Interviewer: The target is the Piso0_005636 protein from Pichia sorbitophila: MSSYSTVKATNWRFVELGRVVLINNKDLGAIVEIIDQRRVLIDGPKIQRQAIALTKVVLTPIVLPNLPRGARTGTVTKKWAAADIDAKWAATAWSKKLASRQRRADLTDFERFQVLVLKKQRRYAVKKAIAKA

The starting design is a 63-residue minibinder: DEYEELSPEERARRQARMWAIFDRVMEELMEELDANPDASDEEADAIERRYQARYMRELEEVP

In silico complex, binder last:
């Protein structure tokens, strides 16, 4: 009597059509097709439609509902707006942190340069000032 | 009838577990970044990658 070889899988527990994923720490896409156990096809309003390995994405809890298999970019964009995916993402702590880092980078390279210079002097002075509170 | 992959309740439980892991890992990431205000951009990116990898590993453990 042979025993079953149970392949659990893989997978696929959160990999489904419409699942929103994060790539490159900044861009969102929805899974439009599952290519195999390792790769998915993603598309979204701010990315080009592309195949990508699951090891290179971060699965988010956000799902685009009712996405047809192999949906074209126009359909993805329309459903993305209708489901308000950008607002759902903006409510997450992770997106707020990414936006805060981007805002600091945009403020100035000049201010970051000044912080480096002042950091040497300031860490001694600030430590003493704070300890007085 | 043909919904035996997951019932609506089972799907909701998996989504809730996913959100719980996501929120907890992100809180811990934010705490570590706040504890390291002097981290270079490269050090901060490395911290983020470690937490992202942990998050993805924890998702694989959800039934």
């Amino acid at each position: 009597m042979s025993s079953y070889s149970t392949v659990k899988a893989t997978n696929w527990r959160f990999v489904e059509l419409g699942r929103v994923v994060l790539i490159n720490n900044k861009d969102l896409g929805a899974i439009v097709e599952i290519i195999d156990q390792r790769r998915v096809l993603i598309d979204g309003p701010k990315i080009q439609r592309q195949a990508i390995a699951l090891t290179k994405v971060v699965l988010t809890p956000i799902v685009l509902p009712n996405l047809p298999r192999g949906a074209r970019t126009g359909t993805v964009t329309k459903k993305w707006a209708a489901a308000d995916i950008d607002a759902k993402w903006a409510a997450t702590a992770w997106s707020k942190k990414l936006a805060s880092r981007q805002r600091r980078a945009d403020l100035t390279d000049f201010e970051r340069f000044q912080v480096l210079v002042l950091k040497k002097q300031r860490r001694y002075a600030v430590k003493k000032a704070i300890a007085k509170a | 009838d043909e919904y035996e992959e997951l019932s609506p309740e089972e799907r909701a439980r998996r989504q809730a577990r996913m959100w719980a892991i996501f929120d907890r890992v992100m809180e811990e990431l934010m705490e570590e970044l706040d504890a390291n205000p002097d981290a270079s951009d490269e050090e901060a990116d490395a911290i983020e990658r470690r937490y992202q990898a942990r998050y993805m590993r924890e998702l694989e453990e959800v039934p």

Where do they meet?

Designer: The binder's two helices cover a hydrophobic strip that includes target Phe14, Val58, Leu59, Pro61 and Trp94, bordered by the basic Arg13, Arg19, Lys97 and Arg101. Every structure and outcome here is computed, not measured.

Interviewer: Each round alters the parent sequence, the best binder so far. How does aspartate in place of Phe22, isoleucine in place of Leu29 and leucine in place of Glu48 compare?

Designer: It is predicted to fall far short, with no reliable placement. Phe22 nestles among target Pro61, Trp89, Thr92 and Trp94, a poor home for a charge, and Glu48 pairs with target Arg101. Either loss could matter.

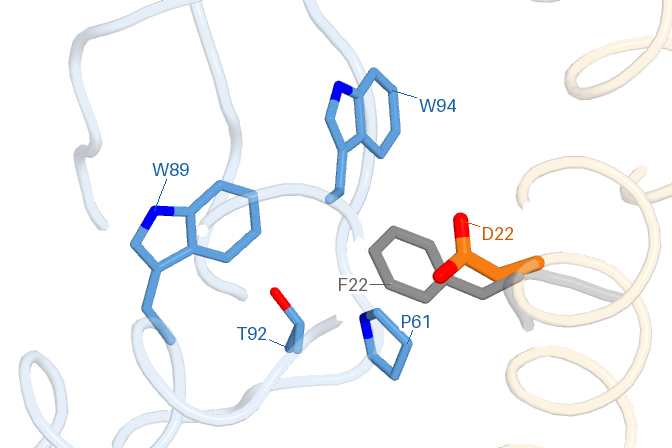
Aspartate in place of Phe22, overlaid on the parent's pose near target Pro61, Trp89 and Trp94, with old side chain gray, new orange and target blue. The close-ups each come from a single predicted structure, whose polar contacts are dashed; the text counts only contacts that most of the models share.

Interviewer: Is alanine in place of Met18 predicted to bind more strongly?

Designer: No, it appears comparable. Methionine touches target Phe14, Arg19 and Leu59 through Pro61, while alanine keeps only Phe14, so the long side chain seems dispensable. The parent stays.

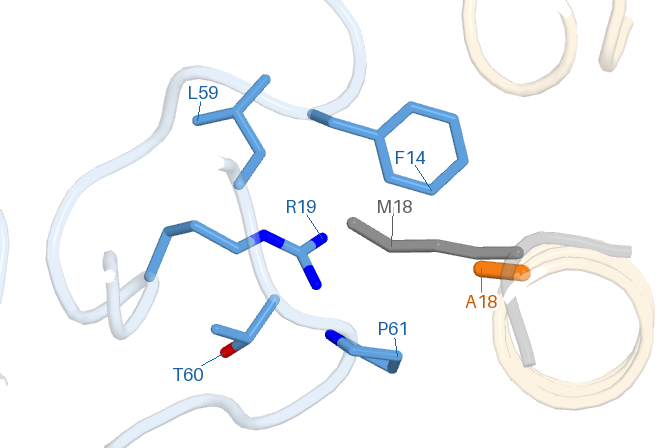
Alanine in place of Met18, with target Phe14, Arg19 and Pro61.

Interviewer: Does phenylalanine in place of Met30, with methionine in place of Leu59, make a stronger binder?

Designer: No, a far weaker one by prediction, and its position is uncertain. Met30 lies against target Lys97, and binder Leu59 against target Phe14 and Leu59. Both replacements remain hydrophobic, so shape may be the trouble.

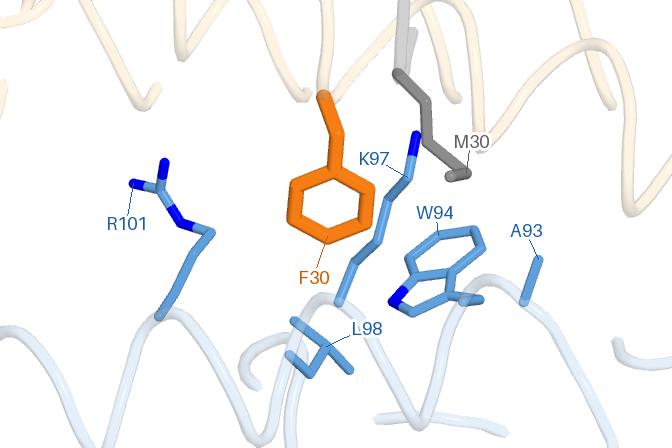
Phenylalanine in place of Met30, near target Trp94 and Lys97.

Interviewer: True or false: with leucine in place of Trp19, tyrosine in place of Asp41 and valine in place of Tyr55, it binds less well.

Designer: True, far less well in the prediction, which finds no dependable arrangement. Trp19 covers target Pro61, Ile62 and Thr92; Tyr55 lies on target Val58 and hydrogen-bonds to the target Leu59 backbone; Asp41 pairs with target Arg112. The blame cannot be divided.

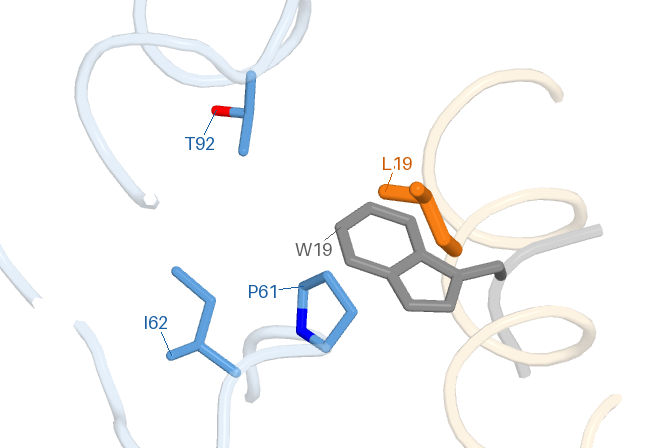
Leucine in place of Trp19, with target Pro61, Ile62 and Thr92.

Interviewer: Is proline in place of Met18, glutamine in place of Glu48 and methionine in place of Pro63 an improvement?

Designer: No, a large predicted step backward, without a trustworthy complex. Proline may disrupt the first helix, and glutamine lacks the charge for target Arg101. Pro63 only grazes target Arg13.

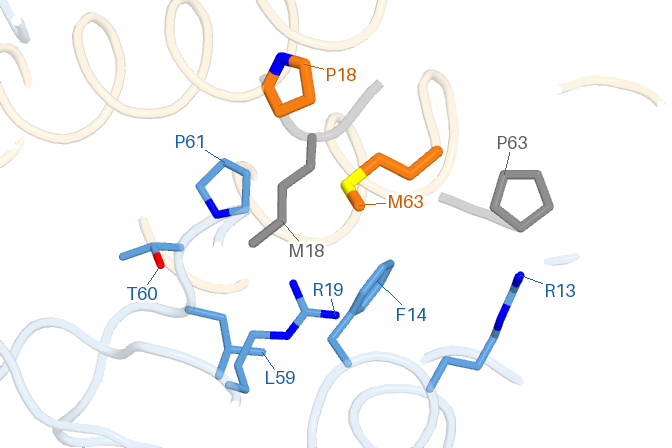
Proline in place of Met18 and methionine in place of Pro63, near target Arg13, Phe14 and Pro61.

Interviewer: How would you categorise alanine in place of both Met18 and Met26?

Designer: Affinity-enhancing, as predicted, and this becomes the parent. Ala18 alone is neutral, which points to Ala26, at least in this pairing. Met26 touches target Trp94; alanine adds Ala93, and binder Val25 and Leu29 now reach Trp94 too. Less bulk may let the helix settle closer.

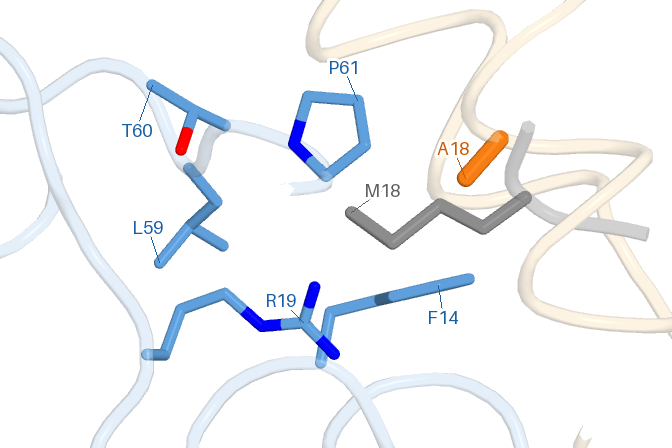
Alanine in place of Met18, beside target Phe14, Leu59 and Pro61.

Interviewer: How does alanine in place of Leu29 compare with that parent?

Designer: It is predicted to outperform it, and is carried forward. Position 29 trades target Trp94 for Lys97, while binder Ala18 gains target Pro61 and Phe22 gains target Thr60. Again, a small residue seems to improve the helix's seating.

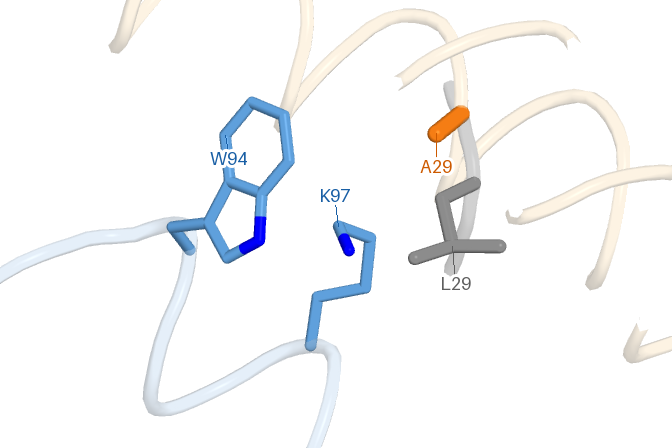
Alanine in place of Leu29, with target Trp94 and Lys97.

Interviewer: Does tyrosine in place of Ala18, glycine in place of Asp41 and aspartate in place of Glu61 bind more strongly?

Designer: No, it appears far weaker, and the prediction cannot place it reliably. A ring may crowd target Phe14 and Pro61, where alanine fits. Glycine removes the salt bridge to target Arg112 and may loosen the second helix. Glu61 has no lasting target contact to lose.

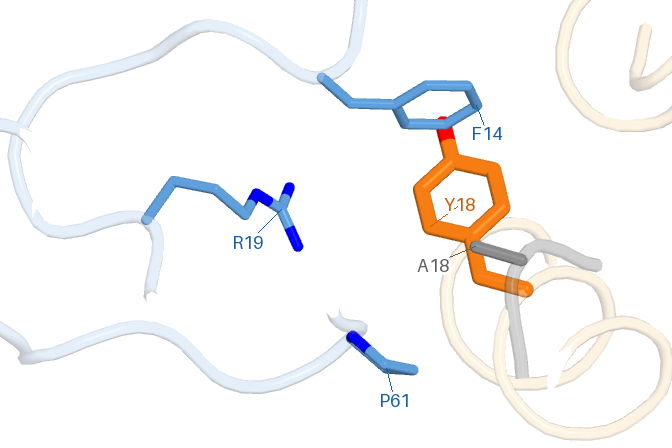
Tyrosine in place of Ala18, with target Phe14, Arg19 and Pro61.

Interviewer: Is valine in place of Ala26, glutamine in place of Met56 and arginine in place of Leu59 stronger?

Designer: No, it is predicted to be much weaker, with no settled binding mode. Binder Met56 and Leu59 together cover target Phe14, Val58 and Leu59, which polar side chains probably suit badly. Valine also adds bulk near target Trp94.

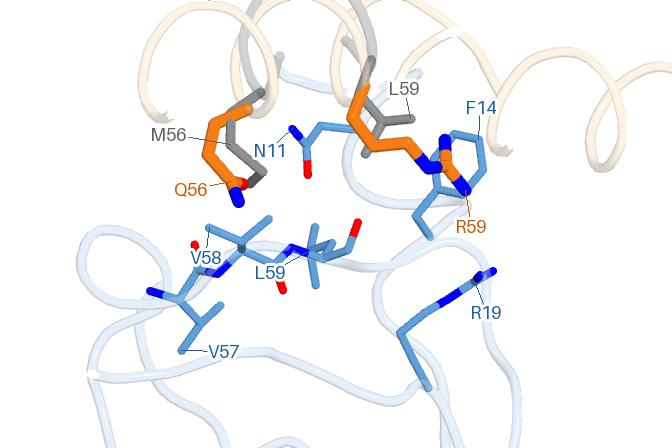
Glutamine in place of Met56 and arginine in place of Leu59, overlaid on the parent's pose near target Phe14, Val58 and Leu59.

Interviewer: True or false: methionine in place of Trp19 weakens binding.

Designer: True, it is predicted to bind less well. Methionine keeps target Pro61 and Thr92 but loses Ile62, and a new hydrogen bond from binder Asp23 to the target Ala93 backbone does not compensate. The broad ring probably covers this patch better.

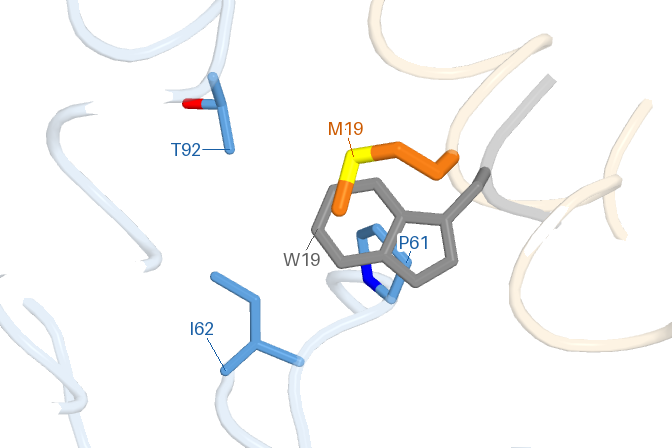
Methionine in place of Trp19, with target Pro61, Ile62 and Thr92.

Interviewer: Is aspartate in place of Glu48, tyrosine in place of Arg49 and leucine in place of Gln52 an improvement?

Designer: Yes, a predicted improvement, and the new parent. In this round's parent, Glu48 pairs with target Lys97; aspartate also pairs with Arg101, hydrogen-bonds to Asn25 and touches Trp94. Arg49 has no stable contact, whereas tyrosine rests on target Asn25 and hydrogen-bonds to the Asn24 backbone. Leucine gives up glutamine's hydrogen bond to Asn25, but adds target Leu22 to Val58 and Trp94. The credit belongs to the set.

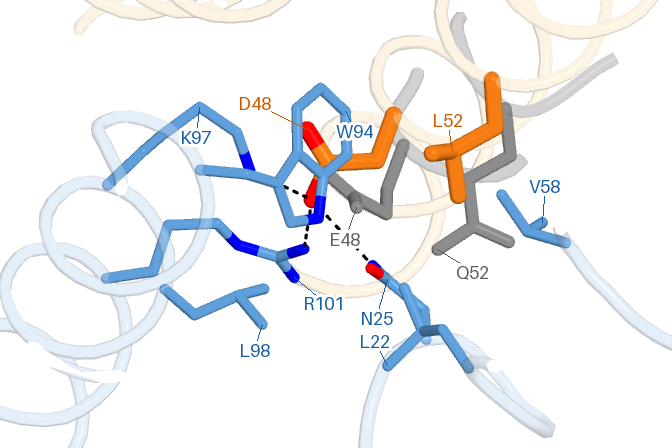
Aspartate in place of Glu48 and leucine in place of Gln52, with target Leu22, Asn25, Trp94, Lys97 and Arg101.

Interviewer: How would you categorise glutamine in place of Tyr49?

Designer: Affinity-reducing, by prediction. Glutamine loses the bond to target Asn24 and only brushes Asn25, which binder Asp48 and Leu52 also let go. The ring apparently steadies its neighbors.

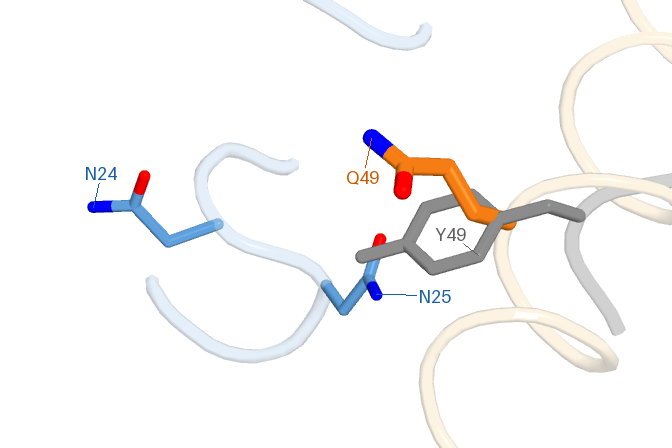
Glutamine in place of Tyr49, with target Asn24 and Asn25.

Interviewer: How does glutamate in place of Ala26, valine in place of Met56 and phenylalanine in place of Glu60 compare?

Designer: It falls far short in the prediction, with no convincing fit. Glutamate brings bulk and charge toward target Ala93 and Trp94, and valine may not reach target Val58 and Leu59. Glu60 touches target Thr10. No single cause can be isolated.

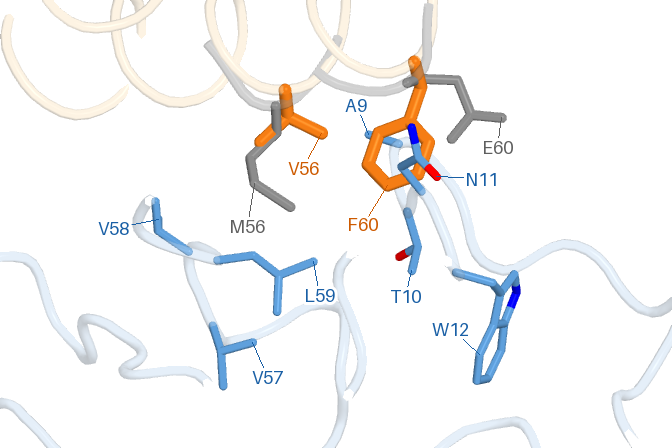
Phenylalanine in place of Glu60 and valine in place of Met56, overlaid on the parent's pose near target Thr10, Val58 and Leu59.

Interviewer: Is glutamate in place of both Asp23 and Asp41, with glutamine in place of Tyr49, predicted to bind more strongly?

Designer: No, it appears comparable, so the parent stays. Glutamine again loses target Asn24. But where the aspartates hardly reach, Glu23 hydrogen-bonds to the target Ala93 backbone and Glu41 pairs with target Arg101. Together they seem to offset the loss.

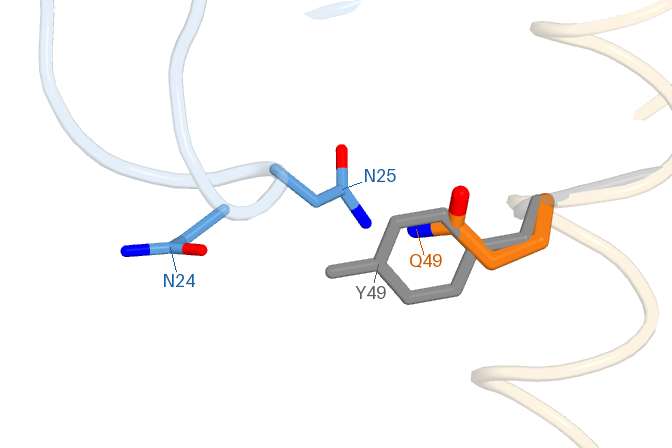
Glutamine in place of Tyr49, beside target Asn24 and Asn25.

Interviewer: Does serine in place of Arg14 make a stronger binder?

Designer: No, it is predicted to bind about as well, and is not kept. Arginine lies against target Arg13 and Phe14, but puts like charges together. Serine hardly makes contact, and binder Val62 loses its backbone bond to Arg13. Relieved repulsion may balance those losses.

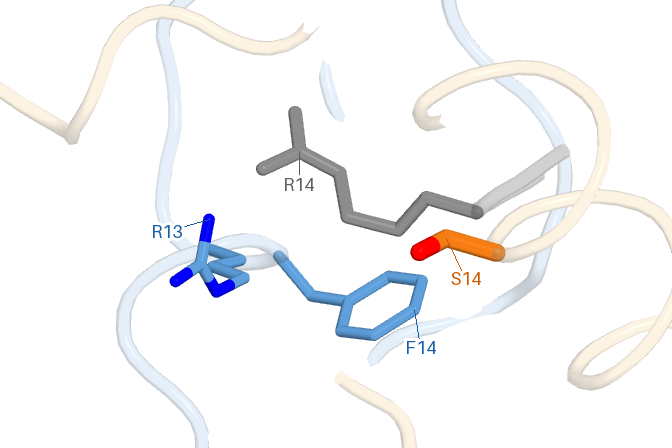
Serine in place of Arg14, with target Arg13 and Phe14.

Interviewer: True or false: tyrosine in place of Asp45 weakens binding.

Designer: True, the predicted binding is weaker. The salt bridge to target Arg101 disappears, and the new ring leans on target Asn25. Binder Asp48 loses its bond there, and Tyr49 shifts to target Ser2 and Ser3, suggesting the rings compete for space.

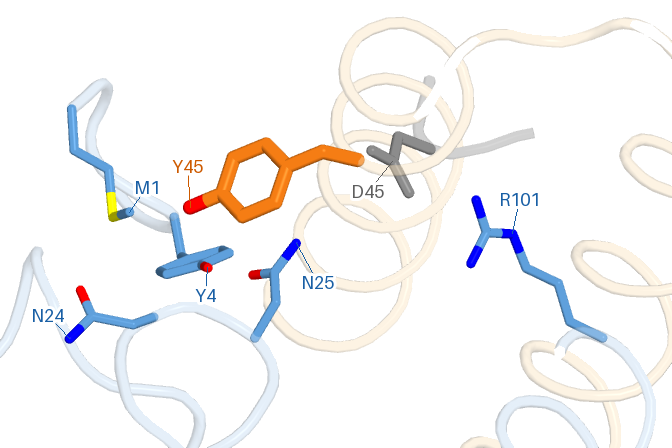
Tyrosine in place of Asp45, with target Asn24, Asn25 and Arg101.

Interviewer: Which design comes out best overall?

Designer: The one carrying Ala18, Ala26, Ala29, Asp48, Tyr49 and Leu52. Its interface is confidently modelled, and its predicted binding is far better than the start's: DEYEELSPEERARRQARAWAIFDRVAEEAMEELDANPDASDEEADAIDYRYLARYMRELEEVP

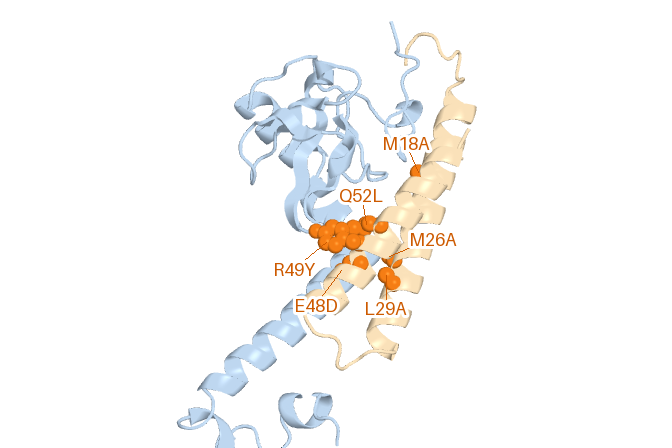
The whole final complex, target pale blue and binder pale orange, with side chains that differ from the start as orange spheres.

Interviewer: What does this target want from a binder?

Designer: The predictions favor tryptophan at binder position 19, over target Pro61 and Ile62, and small residues at 26 and 29, facing target Trp94. Alanine suffices at 18. They favor acids at 45 and 48 for target Arg101 and Lys97, with tyrosine at 49 against target Asn24 and Asn25. Binder Phe22, Leu52, Tyr55, Met56 and Leu59 cover the hydrophobic strip, though none is tested alone. Avoid trading away the rings at 19 and 49 or putting tyrosine at 45. On less direct evidence, also avoid proline in the first helix and charges on the hydrophobic face.